The target is a bacterial DUF2442 domain-containing protein, or possibly one domain of it.

Target sequence: MRILNVMPLENHTLAVTFEDQMTRYCSIAEYLHQEVFAALVDPVAFAKVRNGGYFVEWENGADLSADTLFIDSRETPDIKA

Starting antibody Fv, numbered sequentially along each chain: VH: EVQLQESGPSLVKPSQTLSLTCSVTGDSITGIDLSWIRKFPGNKLEYMGYIDHKGRIYYHPSLKSRISITRDTSKNQYYLQLNSVTTEDTATYYCARYGSVYWGQGTSVTVSS VL: DIVLTQSPATLSVTPGDSVSLSCRASQSVGNYVHWYQQKSHESPRLLIKYAKRLLSGIPSRFSGSGSGTDFTLSINSVETEDFGMYFCQQNLPSPWTFGGGTKLEIK

In silico complex, binder last:
């Protein structure tokens, strides 16, 4: 599914709007153990996310597919651990 | 919902090439990461490789010399080729989204003379 | 490669029993462990992702726990439809690996 918009939120969470015009919320906290994502622990680096159409991408080359974001996402923000 | 269906021959002779198709419905494969996984007799699972949303391809080292994973976004299909098969390649073959989170039905392949 | 060791290999129970299935990783995988059920002649079905997150439509008698290297799938009051194979799987970057499985069978 194509991504219309991506917005970085607090606690390593992305608000992702898909082509069905629904916004879903995806924490990337589980990816921070991986080498390419480790730099995104820094909120400044995390905030530099771009819409690639069928993925999101950070300046350091880390990316996540639209399918991954949808599968990992929730309809409401997860504000509790 | 995105759905996966494997298809191909059920019987392949030793030394031939096994060719399988994974057909996807419910979404474009342009934004999907897909894996090929096989289950041997005795319930042993092996991760064979994947092709990601940018078309980057990764193969299990033990298969690298004889495996090919490709896709055709216009047909919404993925393909697996495994060259020079032996009876040890007898297995059920699955395509799976998100690596191995969502699996297709599987297709049973026997390698026999 | 990260090795996942599942125990026991076979678990024979009567419907109504409560059971726990173990999955141990050879090194820390955080919470990147997923649990699948596979019944005869069916595709694997995801039950739990990220160690503890029960998928929609999966009965609440299933639950997951653990982090790091030690993970558990629990079934409270096993039903006849629950018999089959259970696999754990980790999805860190390649290669993704599977446990050897636990067969849950009727006693």
């Amino acid at each position: 599914m194509r991504i219309l918009n991506v917005m970085p939120l607090e606690n390593h969470t992305l608000a992702v709007t898909f082509e069905d015009q629904m916004t879903r919320y995806c924490s990337i906290a589980e990816y921070l153990h991986q080498e390419v994502f480790a730099a995104l622990v820094d909120p400044v680096a995390f905030a530099k996310v771009r819409n690639g159409g069928y993925f999101v991408e950070w300046e350091n080359g880390a990316d996540l597919s639209a399918d991954t974001l949808f599968i990992d996402s929730r309809e409401t923000p997860d504000i509790k651990a | 919902e995105v759905q996966l269906q494997e298809s191909g021959p059920s019987l392949v002779k030793p030394s031939q090439t096994l060719s399988l198709t994974c057909s996807v419905t419910g979404d474009s494969i342009t934004g999907i990461d897909l894996s090929w996984i096989r289950k041997f007799p005795g319930n042993k699972l092996e991760y064979m490789g994947y092709i990601d949303h940018k078309g980057r391809i990764y193969y299990h080292p033990s298969l690298k010399s004889r495996i090919s994973i490709t896709r055709d976004t216009s047909k919404n299909q993925y393909y697996l080729q495994l060259n020079s098969v032996t009876t040890e390649d007898t297995a059920t073959y699955y395509c799976a989204r998100y690596g191995s989170v969502y699996w297709g039905q599987g297709t049973s392949v026997t390698v026999s003379s | 490669d990260i090795v996942l060791t599942q125990s026991p290999a076979t678990l024979s129970v009567t419907p109504g029993d409560s059971v726990s299935l173990s999955c141990r990783a050879s090194q820390s995988v955080g919470n990147y462990v997923h649990w699948y059920q596979q019944k005869s002649h069916e595709s694997p079905r995801l039950l739990i992702k990220y160690a503890k997150r029960l998928l929609s439509g999966i009965p609440s008698r299933f639950s997951g726990s653990g982090s790091g290297t030690d993970f558990t799938l629990s079934i409270n009051s096993v039903e006849t439809e629950d018999f089959g194979m259970y696999f754990c799987q980790q999805n860190l970057p390649s290669p993704w690996t599977f446990g050897g499985g636990t067969k849950l069978e009727i006693k």

All structures and binding effects here are model predictions, so experiments might show something different.

The first mutant carries VH p.Asp33Trp, and its predicted affinity is far lower than that of the starting design, our initial reference. VH Asp33, in CDR-H1, hydrogen bonds to target Ser65 and Thr68. With tryptophan there, the complex has no reliable pose. A small carboxylate is a natural partner for two hydroxyls, whereas a bulky indole probably neither fits nor replaces those bonds.

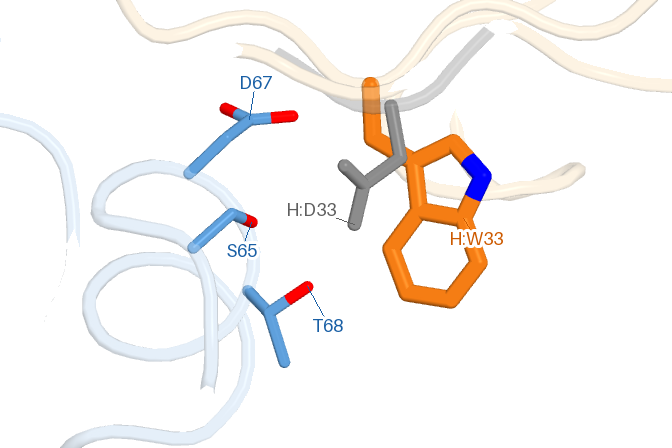
VH p.Asp33Trp laid onto the reference pose near target Ser65, Asp67 and Thr68, with the old side chain gray, the new one orange and target residues blue. The close-ups each come from a single predicted structure, whose polar contacts are dashed; the discussion ignores those that don't recur across predictions.

Here is the prediction for VH p.His53Leu with VL p.Tyr50Asn: binding is sharply down. In the reference, VH His53 of CDR-H2 rests against target Phe55 and Ser65 and hydrogen bonds to target Asp63, while VL Tyr50 of CDR-L2 leans on target Glu30. The mutant cannot be placed with confidence. Both changes remove a ring from the interface, and this pair alone cannot tell us which matters more.

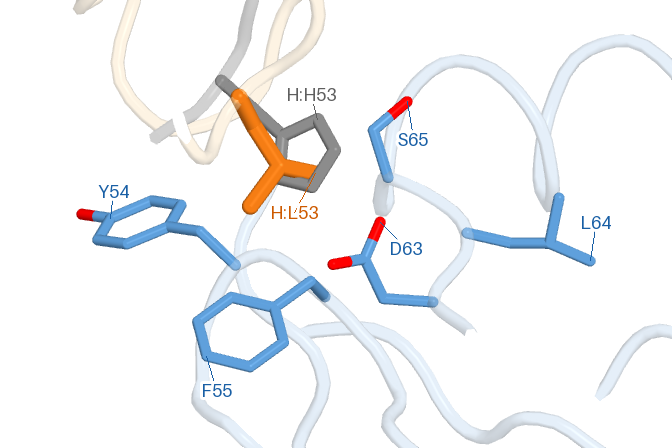
VH p.His53Leu beside target Tyr54, Phe55, Asp63, Leu64 and Ser65.

The sequence containing VL p.Tyr32Ser is predicted to bind more tightly, and it becomes the reference. VL Tyr32, in CDR-L1, hydrogen bonds to the backbone of target Glu30, but the short serine makes no lasting contact. VH Tyr98 also loses its hydrogen bond to target Tyr31 and its packing against target Thr68 and Ile71. These losses do not explain the gain, though they suggest that the VL Tyr32 bond is dispensable.

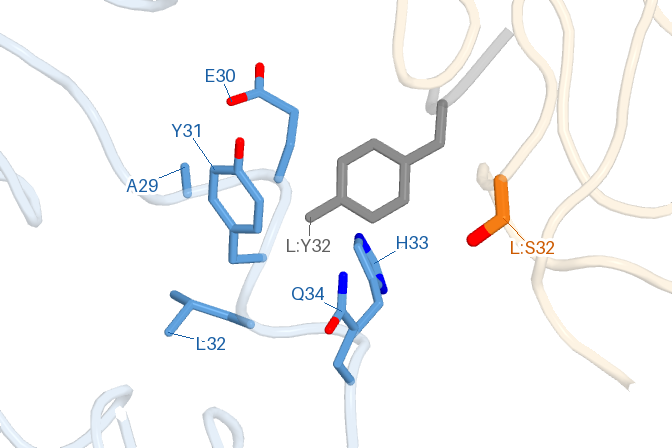
VL p.Tyr32Ser near the target stretch from Ala29 to Gln34.

Next comes VL p.Ser94Phe, and modelled binding drops. Neither side chain at this CDR-L3 position keeps a contact with the target, so the added ring gains no partner. Elsewhere, VL Tyr50 loses a hydrogen bond to target Gln34. The cost may therefore be indirect, perhaps through a shift in the neighboring loops.

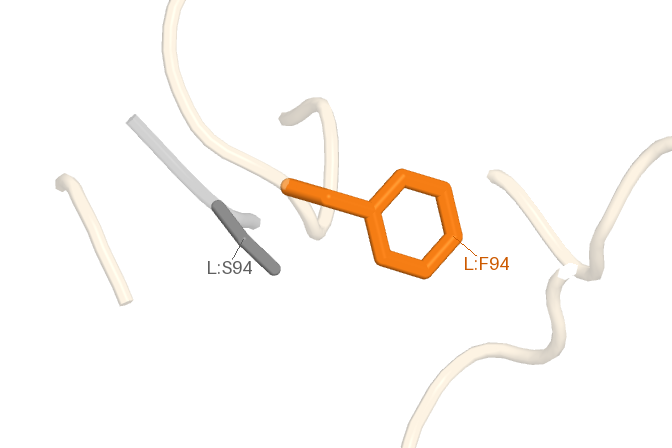
VL p.Ser94Phe, with no target residue close enough to be drawn.

With VH p.Asp33Tyr and VH p.Arg97Tyr together, affinity is expected to be far lower than the reference's. VH Asp33 hydrogen bonds to target Ser65, and VH Arg97, in CDR-H3, forms a salt bridge with target Asp67 and touches target Ile71. No dependable pose emerges for the mutant. Crowding at VH position 33 would agree with the tryptophan result, but the lost positive charge could contribute too.

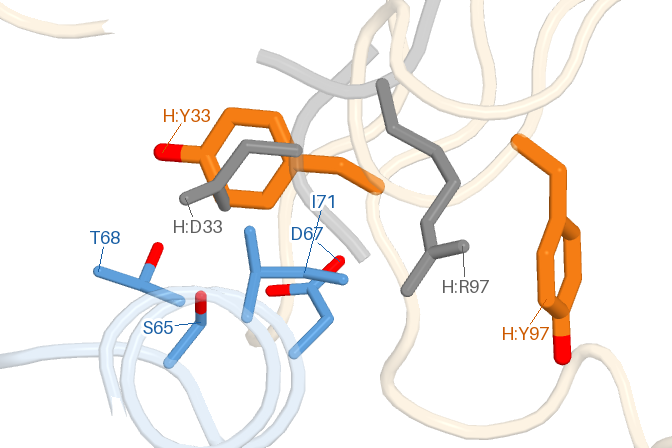
VH p.Asp33Tyr and VH p.Arg97Tyr with target Ser65, Asp67, Thr68 and Ile71.

For VH p.Thr30Arg with VL p.Arg53Thr, the computed call is that binding is up, and both changes enter the reference. VH position 30, in CDR-H1, lies against target Tyr54 before and after, and arginine may cover that ring better with its long chain and flat, charged tip. VL Arg53, in CDR-L2, packs and forms a salt bridge with target Glu30 and hydrogen bonds to the backbone of target Asp72, but it also sits near the like-charged target Arg74. Threonine only grazes target Glu30, giving up the attractions and the repulsion together. VH Asp27 also comes close to target Asp67, another pairing of like charges. Better packing or relief from target Arg74 could account for the gain, but neither change is tested alone.

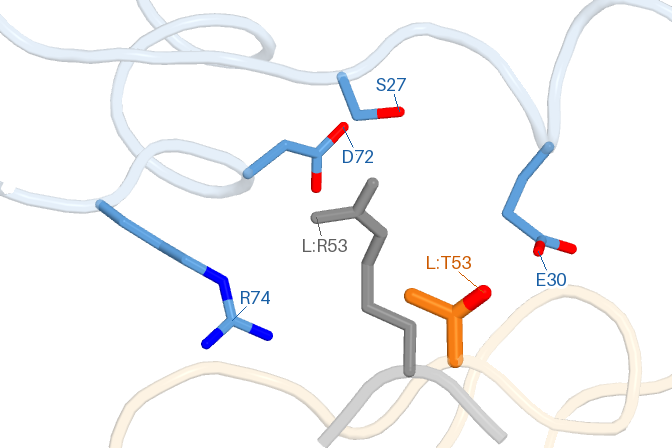
VL p.Arg53Thr near target Ser27, Glu30, Asp72 and Arg74.

The mutant containing VH p.Lys54Trp binds far more loosely in the prediction. VH Lys54, in CDR-H2, does two jobs: it packs against target Phe55 and Asp63, and it forms salt bridges with target Glu57 and Asp63. Tryptophan keeps only the contact with target Phe55, and the pose shifts. An aromatic partner for that ring appears to be a poor trade for a positive charge between two strand carboxylates.

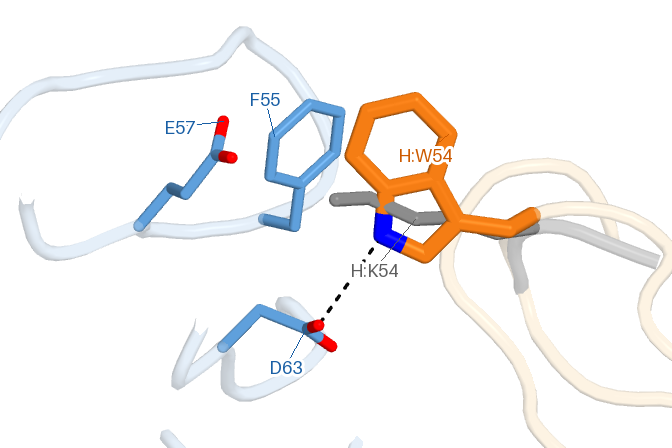
VH p.Lys54Trp with target Phe55, Glu57 and Asp63.

Now VH p.Arg97Tyr is tried alone, and binding falls, per the model. The salt bridge to target Asp67 disappears, and tyrosine finds no stable contact in its place, so the charge pair seems useful. The penalty is milder than when VH p.Asp33Tyr accompanies it. That points to further harm from the change at VH position 33, although the reference has changed in between.

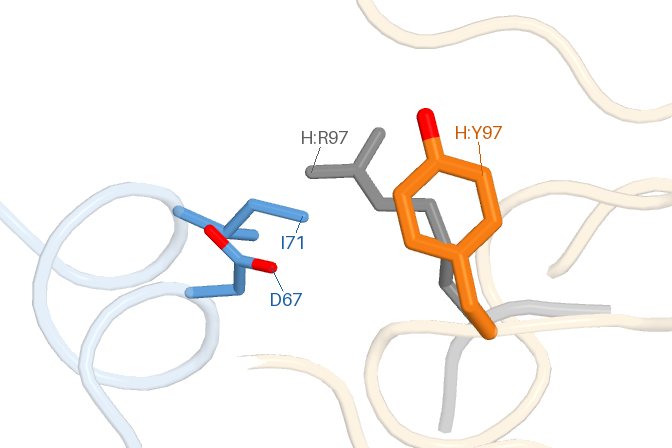
VH p.Arg97Tyr beside target Asp67 and Ile71.

Combining VH p.Gly31Thr and VH p.Arg56Gly gives a much lower predicted affinity. VH Gly31, in CDR-H1, makes a backbone-to-backbone hydrogen bond with target Asp67, and VH Arg56, in CDR-H2, forms a salt bridge with target Asp63. The mutant's placement is uncertain. A branched side chain could disturb the close backbone approach, and glycine cannot supply arginine's charge, so either change might be responsible.

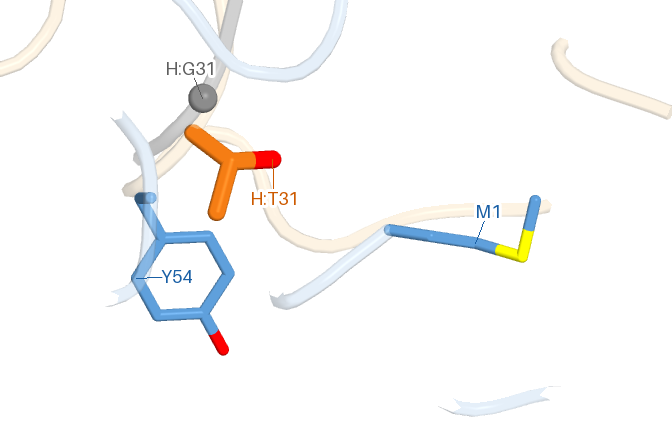
VH p.Gly31Thr superimposed on the reference pose, near target Met1 and Tyr54.

The forecast for VH p.His53Leu on its own is that binding is steeply down. Again no trustworthy pose is found, so this change is damaging even with VL Tyr50 intact. Histidine can both pack against target Phe55 and Ser65 and hydrogen bond to target Asp63. Leucine offers only nonpolar bulk of a different shape, which probably suits this partly polar strand surface badly.

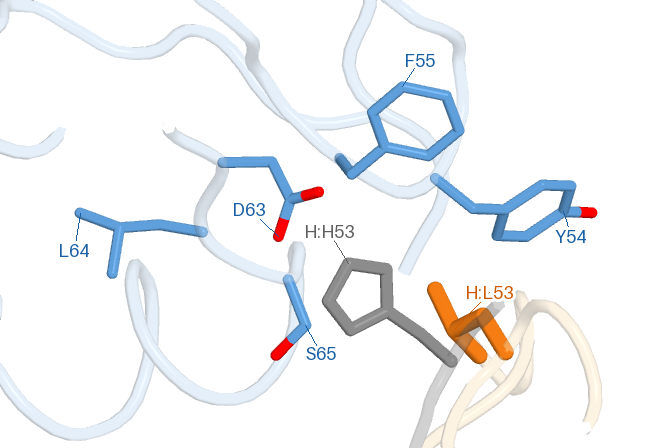
VH p.His53Leu overlaid on the reference pose, with target Tyr54, Phe55, Asp63, Leu64 and Ser65.

The sequence with VH p.Ser28Ile and VH p.Arg30Gln is modelled as binding much more loosely. Both original CDR-H1 residues lie against target Tyr54. Glutamine keeps that contact, but isoleucine does not, and VH Lys54 stops packing against target Asp63. VH Asp27 moves away from target Asp67, which ought to ease repulsion but does not rescue the mutant. A poorer fit around target Tyr54 is plausible, though we cannot assign it to one change.

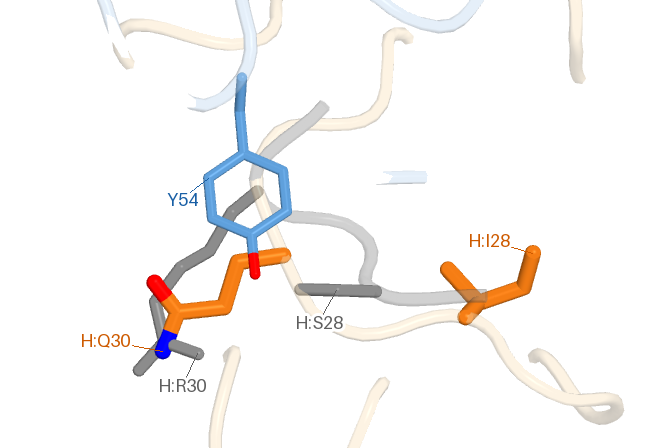
VH p.Arg30Gln and VH p.Ser28Ile around target Tyr54.

With VH p.Lys54His, computed binding drops. Histidine still touches target Phe55 and makes a hydrogen bond to target Asp63, but both of lysine's salt bridges are gone. The loss is smaller than with tryptophan, which suggests that a polar bond recovers part of what a full positive charge provides here.

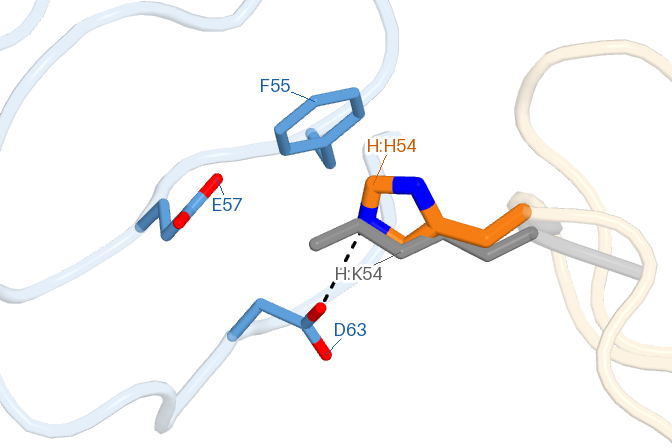
VH p.Lys54His with target Phe55, Glu57 and Asp63.

The mutant pairing VH p.Lys54Arg with VL p.Pro93Lys has a higher predicted affinity, and it becomes the reference. Arginine preserves the packing against target Phe55 and the salt bridges to target Glu57 and Asp63, although it approaches the like-charged target Arg50. Its broad guanidinium group may span the two carboxylates well. VL position 93, in CDR-L3, has no persistent target contact as proline or lysine. The arginine is the more obvious explanation, but an indirect effect of the VL change remains possible.

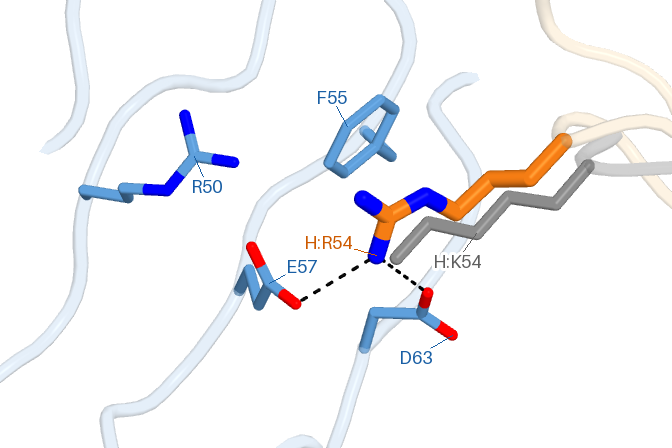
VH p.Lys54Arg among target Arg50, Phe55, Glu57 and Asp63.

Here is the model's call for VH p.Gly31His with VH p.Arg54Trp: binding is far down. The reference uses VH Gly31 for the backbone bond to target Asp67 and VH Arg54 for the bridges to target Glu57 and Asp63. The mutant has no convincing pose. Tryptophan at VH position 54 is already costly alone, so this result says little about the histidine.

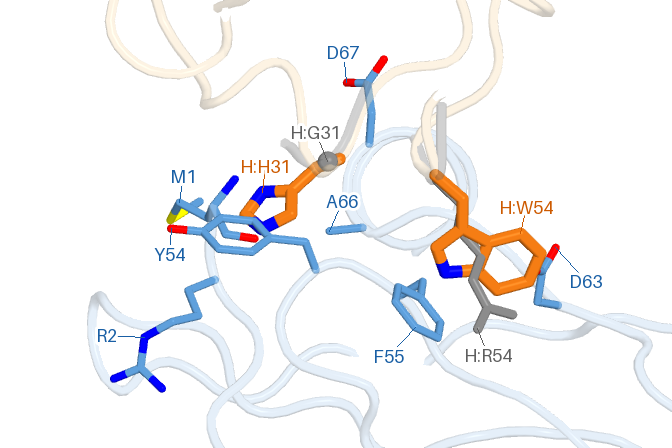
VH p.Arg54Trp and VH p.Gly31His laid onto the reference pose, near target Met1, Arg2, Tyr54, Phe55, Asp63, Ala66 and Asp67.

The sequence carrying VH p.Gly31Asn and VH p.Asp33Gly is expected to bind far more loosely. These changes affect the CDR-H1 residues that hydrogen bond to the backbone of target Asp67 and to target Ser65, and the complex cannot be modelled with confidence. Glycine at VH position 33 cannot crowd anything, so lost hydrogen bonding or an altered loop shape is a likelier cause.

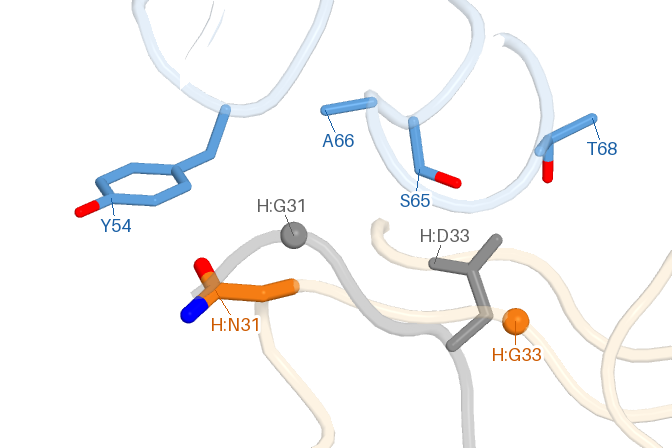
VH p.Gly31Asn and VH p.Asp33Gly with target Tyr54, Ser65, Ala66 and Thr68.

Next, VH p.Asp33Thr is tried with VH p.Arg54Leu, and predicted binding drops sharply. Threonine only brushes target Ser65, and leucine keeps the contact with target Phe55 but neither salt bridge. VH Tyr98 loses its packing against target Thr68 and Ile71 and its hydrogen bond to target Asp72. New contacts appear: VH Asp27 with target Met1, the VH Gly31 backbone with target Ser65, and VH Arg97 with target Ile71. They apparently cannot make up for so much lost polar bonding.

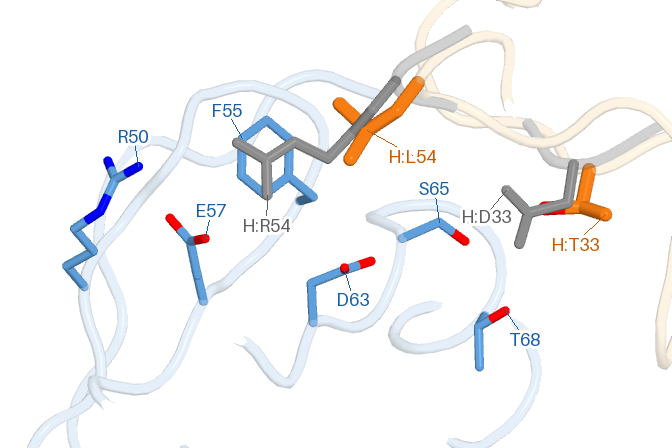
VH p.Arg54Leu and VH p.Asp33Thr with target Arg50, Phe55, Glu57, Asp63, Ser65 and Thr68.

For VH p.Arg30Ala with VH p.Arg54Lys, modelled affinity is far below the reference's. Alanine still touches target Tyr54, lysine keeps the bridges to target Glu57 and Asp63, and VL Tyr50 gains packing against target Glu30 and Tyr31. The contacts thus do not explain such a large loss. Since lysine serves in earlier references, suspicion falls on removing the long side chain of VH Arg30, but the two effects are not separated.

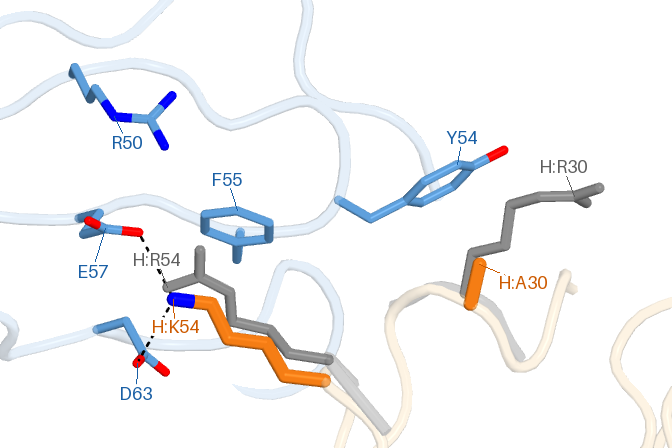
VH p.Arg54Lys and VH p.Arg30Ala with target Arg50, Tyr54, Phe55, Glu57 and Asp63.

The best design overall carries VH p.Thr30Arg and p.Lys54Arg with VL p.Tyr32Ser, p.Arg53Thr and p.Pro93Lys. It is predicted to bind far better than the starting design, with a confidently modelled interface.

Final sequences: VH: EVQLQESGPSLVKPSQTLSLTCSVTGDSIRGIDLSWIRKFPGNKLEYMGYIDHRGRIYYHPSLKSRISITRDTSKNQYYLQLNSVTTEDTATYYCARYGSVYWGQGTSVTVSS VL: DIVLTQSPATLSVTPGDSVSLSCRASQSVGNSVHWYQQKSHESPRLLIKYAKTLLSGIPSRFSGSGSGTDFTLSINSVETEDFGMYFCQQNLKSPWTFGGGTKLEIK

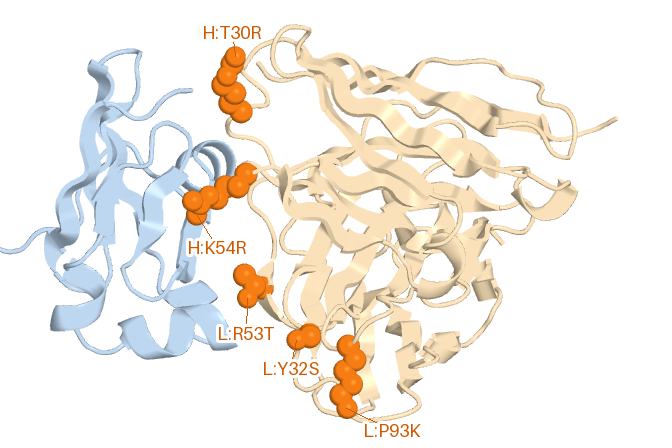
The whole final complex, with the target pale blue, the binder pale orange and the side chains that differ from the start as orange spheres.

The predictions favor a binder whose VH loops meet the target's acidic residues with positive charge. VH position 54 wants arginine or lysine to reach target Glu57 and Asp63 while lying against target Phe55, and VH Arg97 should stay paired with target Asp67. VH Arg56 adds another bridge to target Asp63, though it is never changed alone. Target Phe55 and Ser65 favor the polar ring of VH His53, and target Ser65 also favors the small carboxylate of VH Asp33. Evidence from paired changes supports keeping VH Gly31 for the backbone bond to target Asp67, and VH Ser28 and Arg30 against target Tyr54. VH Tyr98 and Tyr102, both untested, cover the target helix around Ile71.

VL contributes less, with VL Lys49 bridging to target Glu30 and VL Tyr50 bonding to target Gln34, and the predictions favor small polar residues at VL positions 32 and 53, the latter only as part of a pair. The things to avoid are bulk at VH position 33, leucine at VH position 53, neutral replacements for the salt bridges at VH positions 54 and 97, and a ring at VL position 94, where there is no target surface for it to meet.